# An antibody Fv against an HPt domain-containing protein

Our target was an HPt domain-containing protein from Planctomycetota.

Target sequence: MAGLTADQRQRFSAALTRLDGDEDTLVMLAEMVTEDAPTMVAQLESEIDSGKLEDVAQTGHALKGLLSTFETGQPVSDLQPIIEAARSGDSGEVAVLFKSAQPRLRELVSEIGNLS

Starting heavy chain (HC) and light chain (LC), each numbered sequentially: VH: QVQLVQSGAEVKKPGASVKVSCKGSGYKFIVSFMHWVRQAPGQRLEWIGEIWAVDGEAKYNQKFKGRVTLTVDISASTAYMELSSLRSEDTAVYYCARGGVSRLRRKILEIWGQGTLVTVSS VL: DVVMTQSPLSLPVTPGEPASISCRSSQSLLDSLGNGYLNWYLQKPGQSPQLLIYGVSNRASGVPDRFSGSGSGTDFTLKISRVEAEDVGVYYCMQSRYEPLTFGQGTKVEIK

Computed backbone of the complex, before any changes:
């Protein structure tokens, strides 16, 4: 199996620790994220733009669960306030929070994609 | 080659618990989602819940109101479903089923175990 | 819960003839990107269910091309272009968009 770089091991050291150092499993999980997460971010954006707040909460929760495999802090933790604002019906707050989080979410997805 | 092999039939009295096992082989168990579904005699299929082996986190059909617990043993490549406070209505065949690997297929029950008949009678 | 309603519930067929099964959902099964979350299973006598169609129209591996799925939104159809004796059993639609996952009542296909 192709090995991870030292920088990659450091970046995802918490995730590797949870997997007992199993790099092959980390790469398999990265393939799942690479397939799913870009579509989910685009879906979340579309739902926010359309004001479909019940769908926003559902998509946000699913995305948070998927990315939490690799990162439990920011930007993944920023999804929780978005979910809560959507459940409260506050479309303006959802839009502001998503705009702030979106670039770092896309960056995280790219970093995970580079593991495979 | 992918197989799911379930534990054998069980006969239980009302109020007891049952724990059904589902051993997976031929794939990487830890990255998989395992679903549980039941079929009472003459009734439609009914989804019980799912568990992701990576984090051991489960989601449940609210119909079971905390009577069901899903767990995994990664080292044994085995998923478990425990149903407590059994009633006669819980008499059914219980299936495990593995979800697909992609986002659109993760909740599609692609590979099924052979089923485990649980009979609840006084 | 999303209610799935199949018709007919019993479908006697003559081998070689086409068959069609309808499935209706109480909510749209299309997401905002147009993905459909409607799946079909066959439970042959004495067997576990097996996947036939996923995502409205995609055949699972090993499923013959006489099986086809179609539909959109809330209305879906499974077609068998030429029924064979091995196709007998109970057919279920299942929605995978919302939790809990829910199945239709089943359509029993049997030889006349």
């Amino acid at each position: 199996m192709a090995g991870l770089t030292a920088d990659q091991r450091q970046r995802f050291s918490a995730a590797l620790t949870r997997l007992d150092g199993d790099e092959d499993t980390l790469v398999m999980l990265a393939e799942m994220v690479t397939e799913d997460a870009p579509t989910m971010v685009a879906q979340l954006e579309s739902e926010i733009d359309s004001g479909k707040l019940e769908d926003v909460a559902q998509t946000g929760h699913a995305l948070k669960g998927l990315l939490s495999t690799f990162e439990t802090g920011q930007p993944v933790s920023d999804l929780q306030p978005i979910i809560e604002a959507a459940r409260s019906g506050d479309s303006g707050e959802v839009a502001v929070l998503f705009k702030s989080a979106q670039p770092r979410l896309r960056e995280l997805v790219s970093e995970i994609g580079n593991l495979s | 080659q992918v197989q799911l092999v379930q534990s054998g039939a069980e006969v239980k009295k009302p109020g007891a618990s049952v724990k059904v096992s589902c051993k997976g082989s031929g794939y990487k168990f830890i990255v998989s989602f395992m679903h549980w579904v039941r079929q009472a005699p003459g009734q439609r299929l009914e989804w019980i819940g799912e568990i992701w082996a990576v984090d051991g986190e489960a989601k449940y059909n609210q119909k079971f109101k905390g009577r069901v617990t899903l767990t995994v043993d990664i080292s044994a490549s085995t998923a478990y479903m425990e149903l407590s406070s059994l009633r006669s209505e819980d008499t059914a065949v219980y299936y495990c089923a593995r979800g697909g690997v992609s986002r659109l297929r993760r909740k599609i029950l692609e590979i099924w175990g052979q089923g485990t008949l649980v009979t609840v009678s006084s | 819960d999303v209610v799935m309603t199949q018709s007919p519930l019993s479908l006697p067929v003559t081998p070689g003839e086409p068959a069609s099964i309808s499935c209706r959902s109480s909510q749209s099964l299309l997401d905002s990107l147009g993905n459909g979350y409607l799946n079909w299973y066959l439970q042959k006598p004495g067997q576990s269910p097996q996947l036939l169609i996923y995502g409205v129209s995609n055949r699972a591996s090993g499923v013959p091309d006489r099986f086809s799925g179609s539909g959109s939104g809330t209305d879906f159809t499974l077609k068998i272009s030429r029924v064979e004796a091995e196709d007998v059993g109970v057919y279920y639609c299942m929605q995978s968009r919302y939790e809990p996952l829910t199945f239709g009542q089943g359509t029993k296909v049997e030889i006349k």

Every structure and binding outcome you will meet here came from a computational prediction, and none was measured in an experiment.

## CDR-L1 and the heavy-chain loops near target Met32

The first step, LC D31S, was predicted to be deleterious, so the starting design remained the parent sequence. LC Asp31, in CDR-L1, had only grazed target Gln43, yet with serine there the antibody could not be placed reliably on the target. So faint a contact did not explain the result.

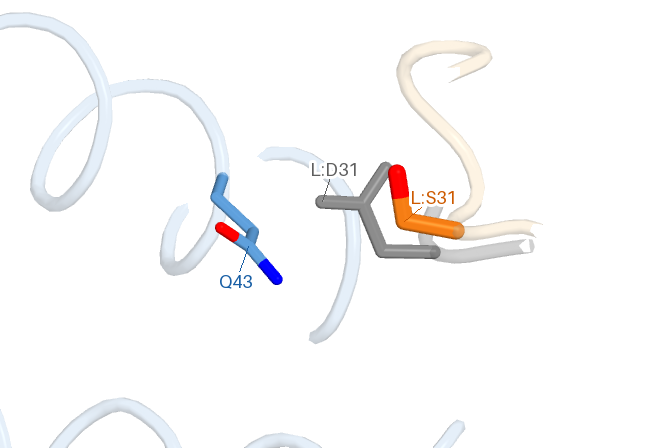
LC D31S near target Gln43, overlaid on the parent's pose, with the old side chain gray, the new one orange and target residues blue. Here and below, any dashes link polar atoms that lie close in one sampled model; the text follows the consensus of the predictions, so the two can differ.

Next came HC S102H, in CDR-H3, which the calculation also disfavored. The serine had sat just within reach of target Glu35 and Asp36. The histidine variant gave no dependable binding pose, leaving us no new contacts to interpret, and it was set aside.

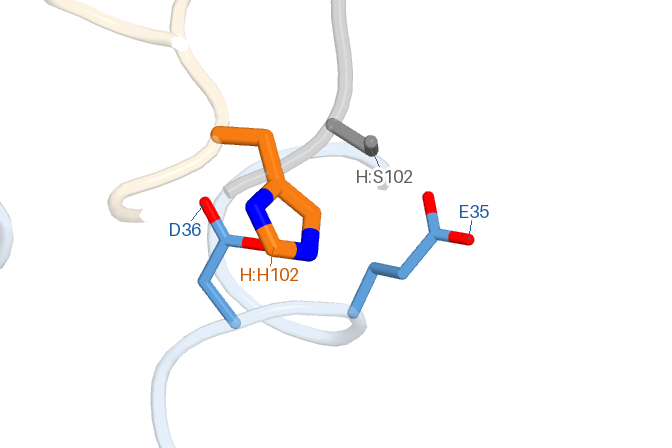
HC S102H with target Glu35 and Asp36.

One residue earlier in the loop, HC V101R was predicted to boost binding and entered the parent sequence. Valine had brushed only target Met32, while arginine reached Met28, Met32 and Asp36, all lightly. A longer, more polar side chain may have suited this mixed patch of methionines and acids, although no firm contact accounted for the gain.

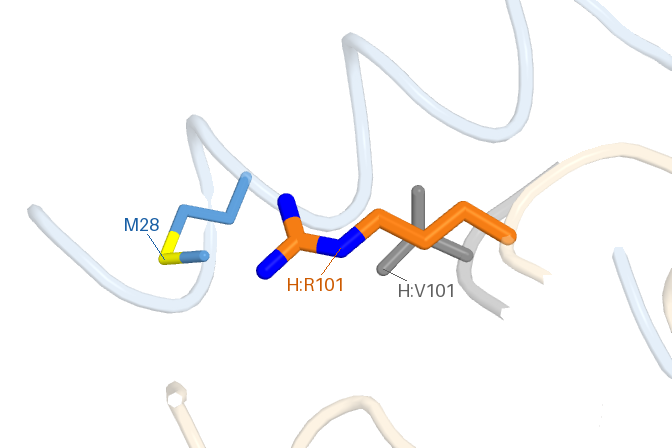
HC V101R beside target Met28.

In CDR-H1, HC F33L was predicted to diminish binding. Phenylalanine had made glancing contact with target Met32, and leucine made no lasting contact at all. HC Val31 now rested against that methionine, but this evidently did not compensate. The ring, which stayed, may have helped support the surrounding loops.

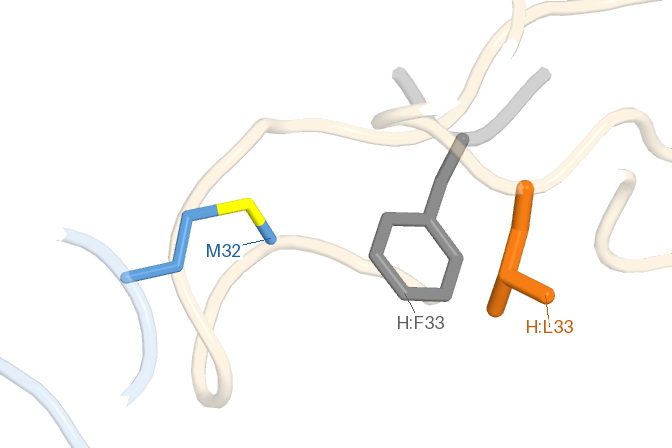
HC F33L beside target Met32.

## The two CDR1 loops

Back on the light chain, LC D31Y was disfavored by the calculation and dropped. Where aspartate had skimmed target Gln43, tyrosine lay against Asp55 and hydrogen-bonded to Thr59, including its backbone. Notice that the residue gained contacts while the design lost ground. Covering a target carboxylate with a ring might have carried a cost, but the contacts alone did not settle it.

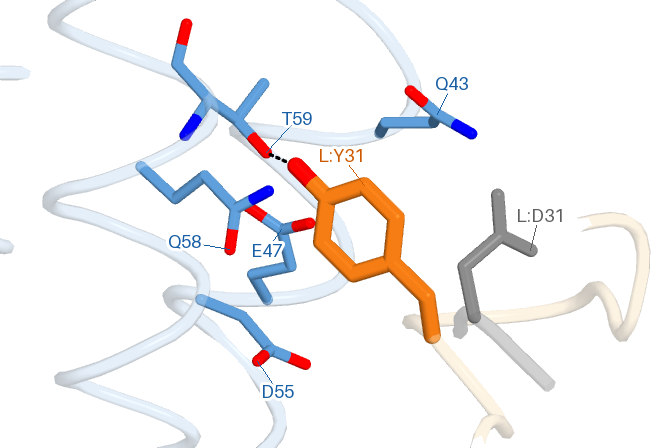
LC D31Y with target Gln43, Glu47, Asp55, Gln58 and Thr59.

The mutation HC K28M, in CDR-H1, was predicted to be deleterious, and lysine stayed. Both side chains leaned on target Met28, so the packing looked much the same. What methionine lacked was a polar tip, which may have mattered at a position close to target Asp22.

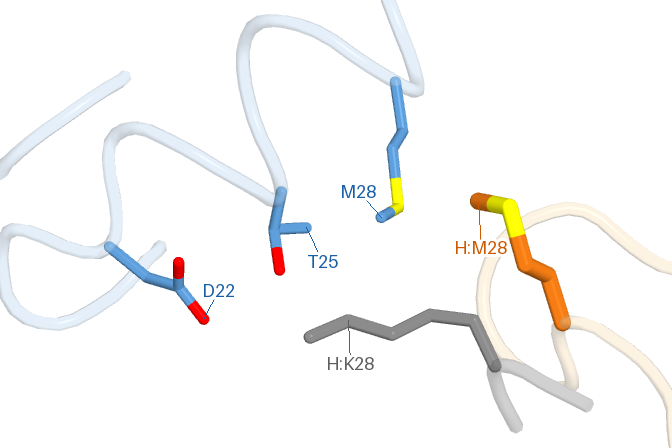
HC K28M with target Asp22, Thr25 and Met28.

With LC S32K, predicted binding was greatly diminished, and the parent sequence stood. This CDR-L1 serine had lightly touched target Gln43, Ser46 and Glu47, and the lysine variant had no trustworthy pose. You might have expected lysine to pair with the glutamate. One possible reading was that the loop ran too close to the target helix to admit a long side chain.

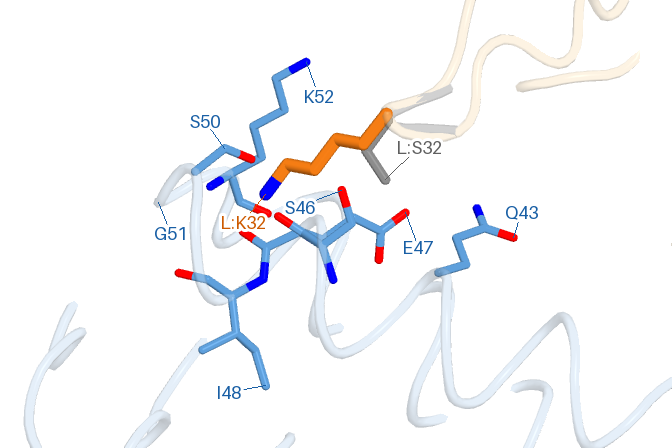
LC S32K overlaid on the parent's pose, with target residues including Gln43, Ser46 and Glu47.

## The two CDR3 loops

The next step, HC S102Y, was predicted to be beneficial and was carried forward. Serine had hardly reached target Glu35 and Asp36, whereas tyrosine packed against both and against Met32. Its neighbor HC Arg101 also settled in, forming a salt bridge with target Glu31, hydrogen-bonding to the backbone of Met28 and resting on Met32.

The tyrosine plausibly filled space along the helix and steadied the loop. Remember, though, that histidine had been disfavored here before HC Arg101 was present. The benefit may therefore have depended on tyrosine's larger ring, on its neighbor, or on both.

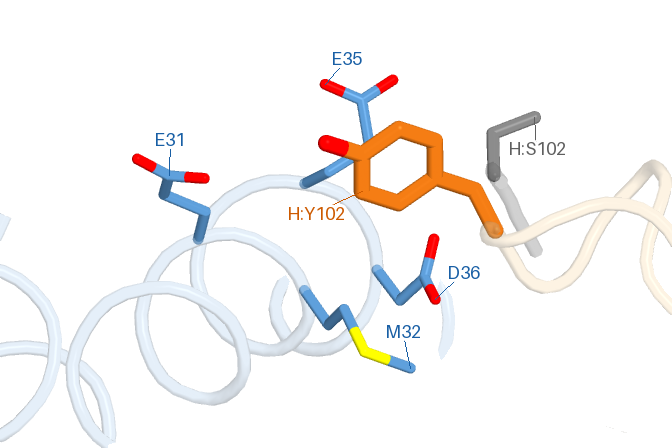
HC S102Y with target Glu31, Met32, Glu35 and Asp36.

In CDR-L3, the calculation disfavored LC R97Y, and it was not kept. Arginine had formed a salt bridge with target Asp55 and a backbone hydrogen bond to Gln58. Tyrosine held neither and found no stable partner of its own. A salt bridge appeared between HC Arg106 and target Asp36, but it apparently could not make up for the light chain's losses.

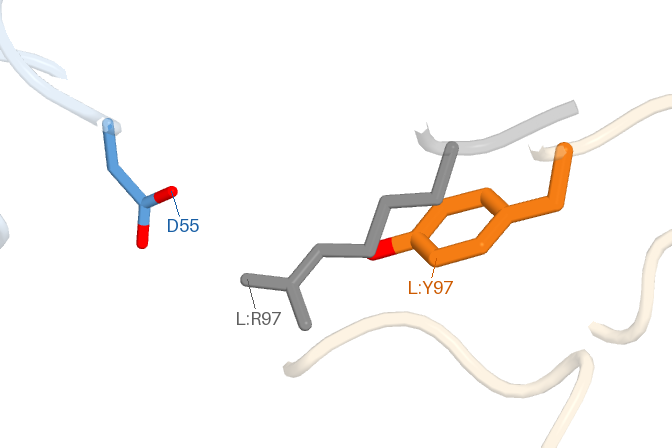
LC R97Y beside target Asp55.

The reverse exchange next door, LC Y98R, was predicted to boost binding and joined the parent sequence. Tyrosine had merely brushed target Asp55 and Gln58. Arginine made a salt bridge with the first and a hydrogen bond with the second, and here too HC Arg106 paired with target Asp36. A positive group rich in hydrogen-bond donors probably matched this acid and amide better than an aromatic ring did.

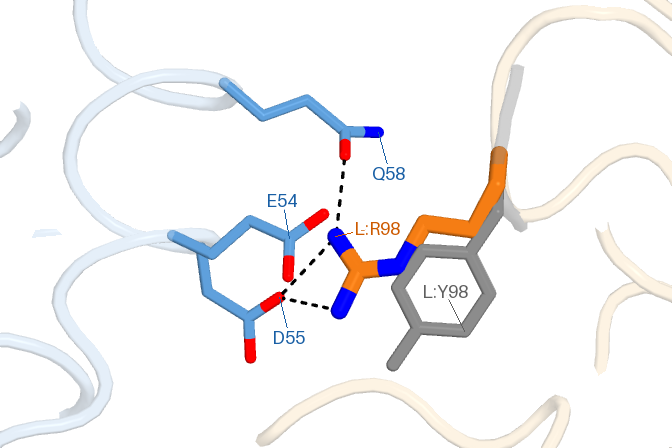
LC Y98R with target Glu54, Asp55 and Gln58.

Then came HC R103F, in CDR-H3, which was favored by the calculation and retained. Arginine had lain against target Asp36 and Met40, with a backbone hydrogen bond to Asp36. Phenylalanine preserved all of that and also reached target Met32, Ala62 and Leu66. Those nonpolar side chains likely offered a better home to a ring than to a charge.

The surroundings shifted as well. HC Trp52 gained packing against target Met32, and HC Leu104 gained both packing and a backbone hydrogen bond with Asp36. In exchange, HC Arg101 let go of the target's Met28 backbone and of Met32, and HC Tyr102 stopped leaning on Asp36. The loop seemed to have traded some contacts for a better hydrophobic fit.

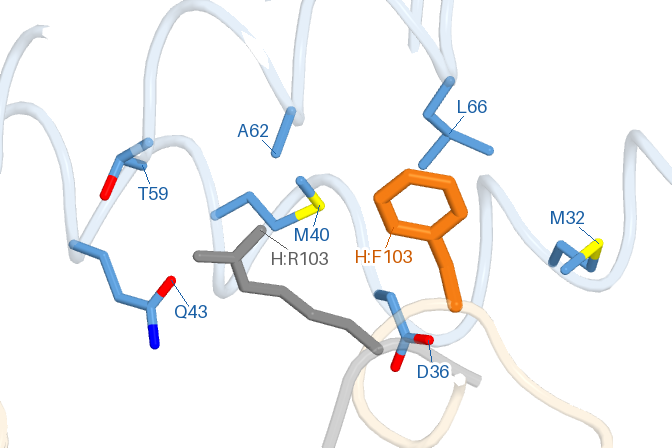
HC R103F with target residues including Met32, Asp36, Met40, Ala62 and Leu66.

The adjacent mutation, HC L104R, was predicted to be neutral, so leucine stayed. Arginine reproduced its backbone hydrogen bond to target Asp36 and its packing against Asp36, Thr39 and Met40, presumably using its aliphatic stem. Elsewhere, HC Trp52 came away from target Met32, and LC Asp31 lost a hydrogen bond it had by then formed with Gln43, at no evident net cost.

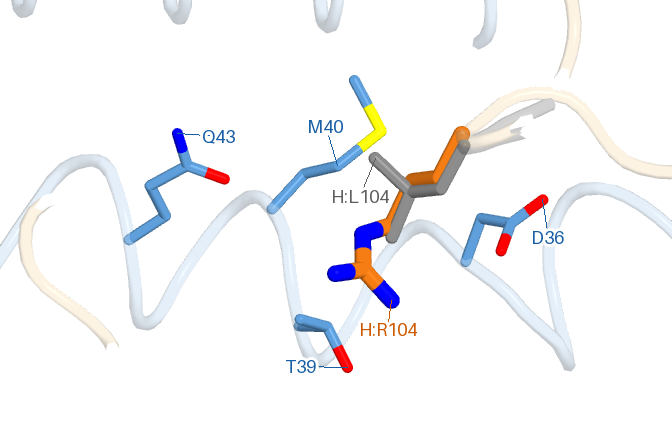
HC L104R with target Asp36, Thr39, Met40 and Gln43.

A charge reversal, HC R101E, left predicted binding about the same and was not adopted. The arginine's salt bridge with target Glu31 disappeared, and glutamate made no persistent contact, while LC Ser32 gained packing against target Ser46. Whatever arginine had offered over valine earlier, its charge seemed dispensable in this later parent sequence.

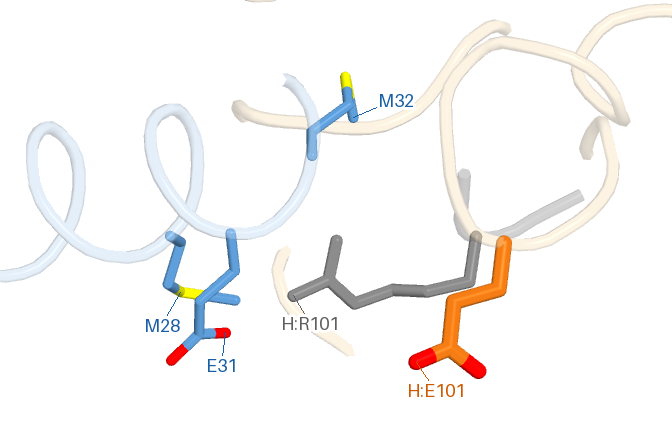
HC R101E with target Met28, Glu31 and Met32.

## Polar contacts across the interface

The calculation was indifferent to HC K28N, and the parent sequence kept its lysine. At this stage that lysine formed a salt bridge with target Asp22 and rested on Met28. Asparagine retained only the packing, and HC Trp52 lost its contact with target Met32. Set beside the earlier methionine result, this suggested that polarity mattered more here than charge, though the two steps had different parents.

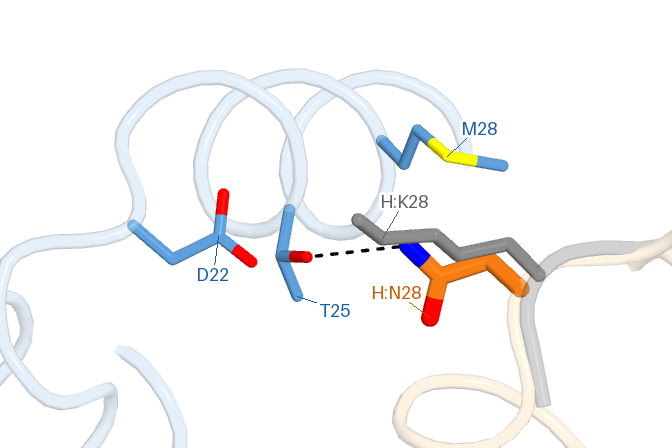
HC K28N with target Asp22, Thr25 and Met28.

LC D31S then returned, and this time it was predicted to be neutral, leaving aspartate in place. The aspartate's hydrogen bond to target Gln43 gave way to a light touch from serine. The same mutation had been disfavored in the starting design, so perhaps the remodeled CDR3 loops now held the pose well enough to tolerate it.

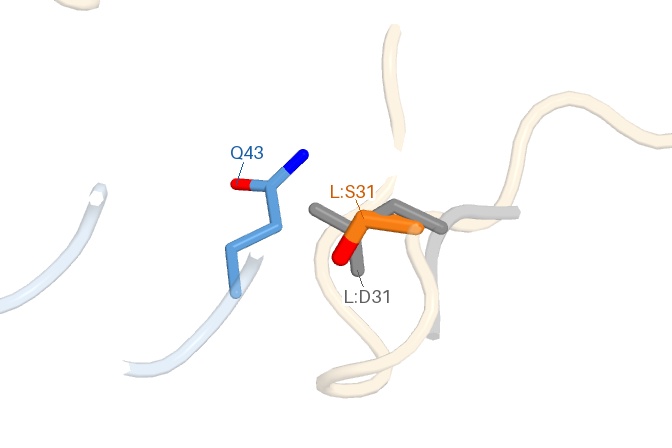
LC D31S beside target Gln43.

LC R97Q was neither favored nor disfavored, and it was not carried forward. Glutamine gave up the salt bridge with target Asp55 but kept the backbone hydrogen bond to Gln58, which tyrosine had lost. LC Arg98 was also now available to pair with Asp55. Either difference could have explained why this replacement was tolerated.

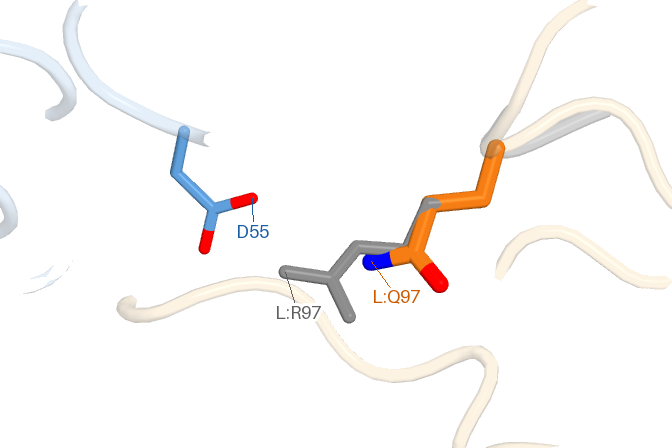
LC R97Q beside target Asp55.

For HC R101H, the prediction was again neutral, and arginine remained. The salt bridge with target Glu31 was replaced by a faint contact between histidine and Met32, and HC Trp52 no longer packed against that methionine. As with glutamate, the bridge appeared to contribute little.

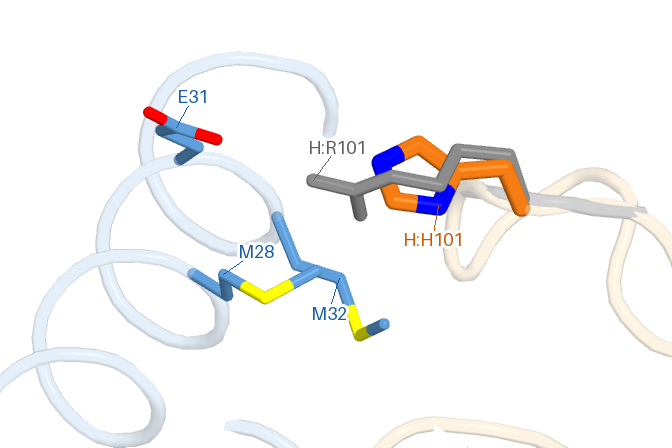
HC R101H with target Met28, Glu31 and Met32.

## The whole interface

The best design of the series carried HC V101R/S102Y/R103F and LC Y98R, and the calculation favored it over the start by a wide margin, with a confidently predicted interface.

Its sequence was: VH: QVQLVQSGAEVKKPGASVKVSCKGSGYKFIVSFMHWVRQAPGQRLEWIGEIWAVDGEAKYNQKFKGRVTLTVDISASTAYMELSSLRSEDTAVYYCARGGRYFLRRKILEIWGQGTLVTVSS VL: DVVMTQSPLSLPVTPGEPASISCRSSQSLLDSLGNGYLNWYLQKPGQSPQLLIYGVSNRASGVPDRFSGSGSGTDFTLKISRVEAEDVGVYYCMQSRREPLTFGQGTKVEIK

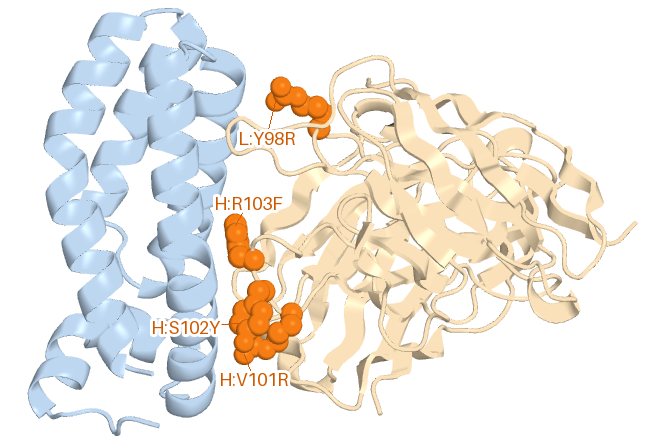
The final complex, with the target pale blue, the binder pale orange and side chains that differ from the start as orange spheres.

So what did this target want from a binder? In CDR-H3, the predictions favored HC Tyr102 lying against target Met32 and Glu35, and HC Phe103 in the nonpolar patch of Met32, Met40, Ala62 and Leu66. Backbone hydrogen bonds from HC positions 103 and 104 held target Asp36, with leucine or arginine serving at 104. HC Ile30, Val31, Trp52 and Val54 extended the packing, although they were never varied.

On the light chain, the predictions favored arginine at position 98, facing target Asp55 and Gln58, with arginine or glutamine beside it at 97. HC position 101 did better with arginine than with valine, but accepted glutamate or histidine once the rest was in place. HC position 28 accepted lysine or asparagine.

The choices to avoid, by these calculations, were above all lysine in place of the small LC Ser32, and then tyrosine at LC 31 or 97, methionine at HC 28, leucine at HC 33 and histidine at HC 102. Serine at LC 31 was tolerated only in the later design, a reminder that each prediction belonged to the parent sequence in which it was made.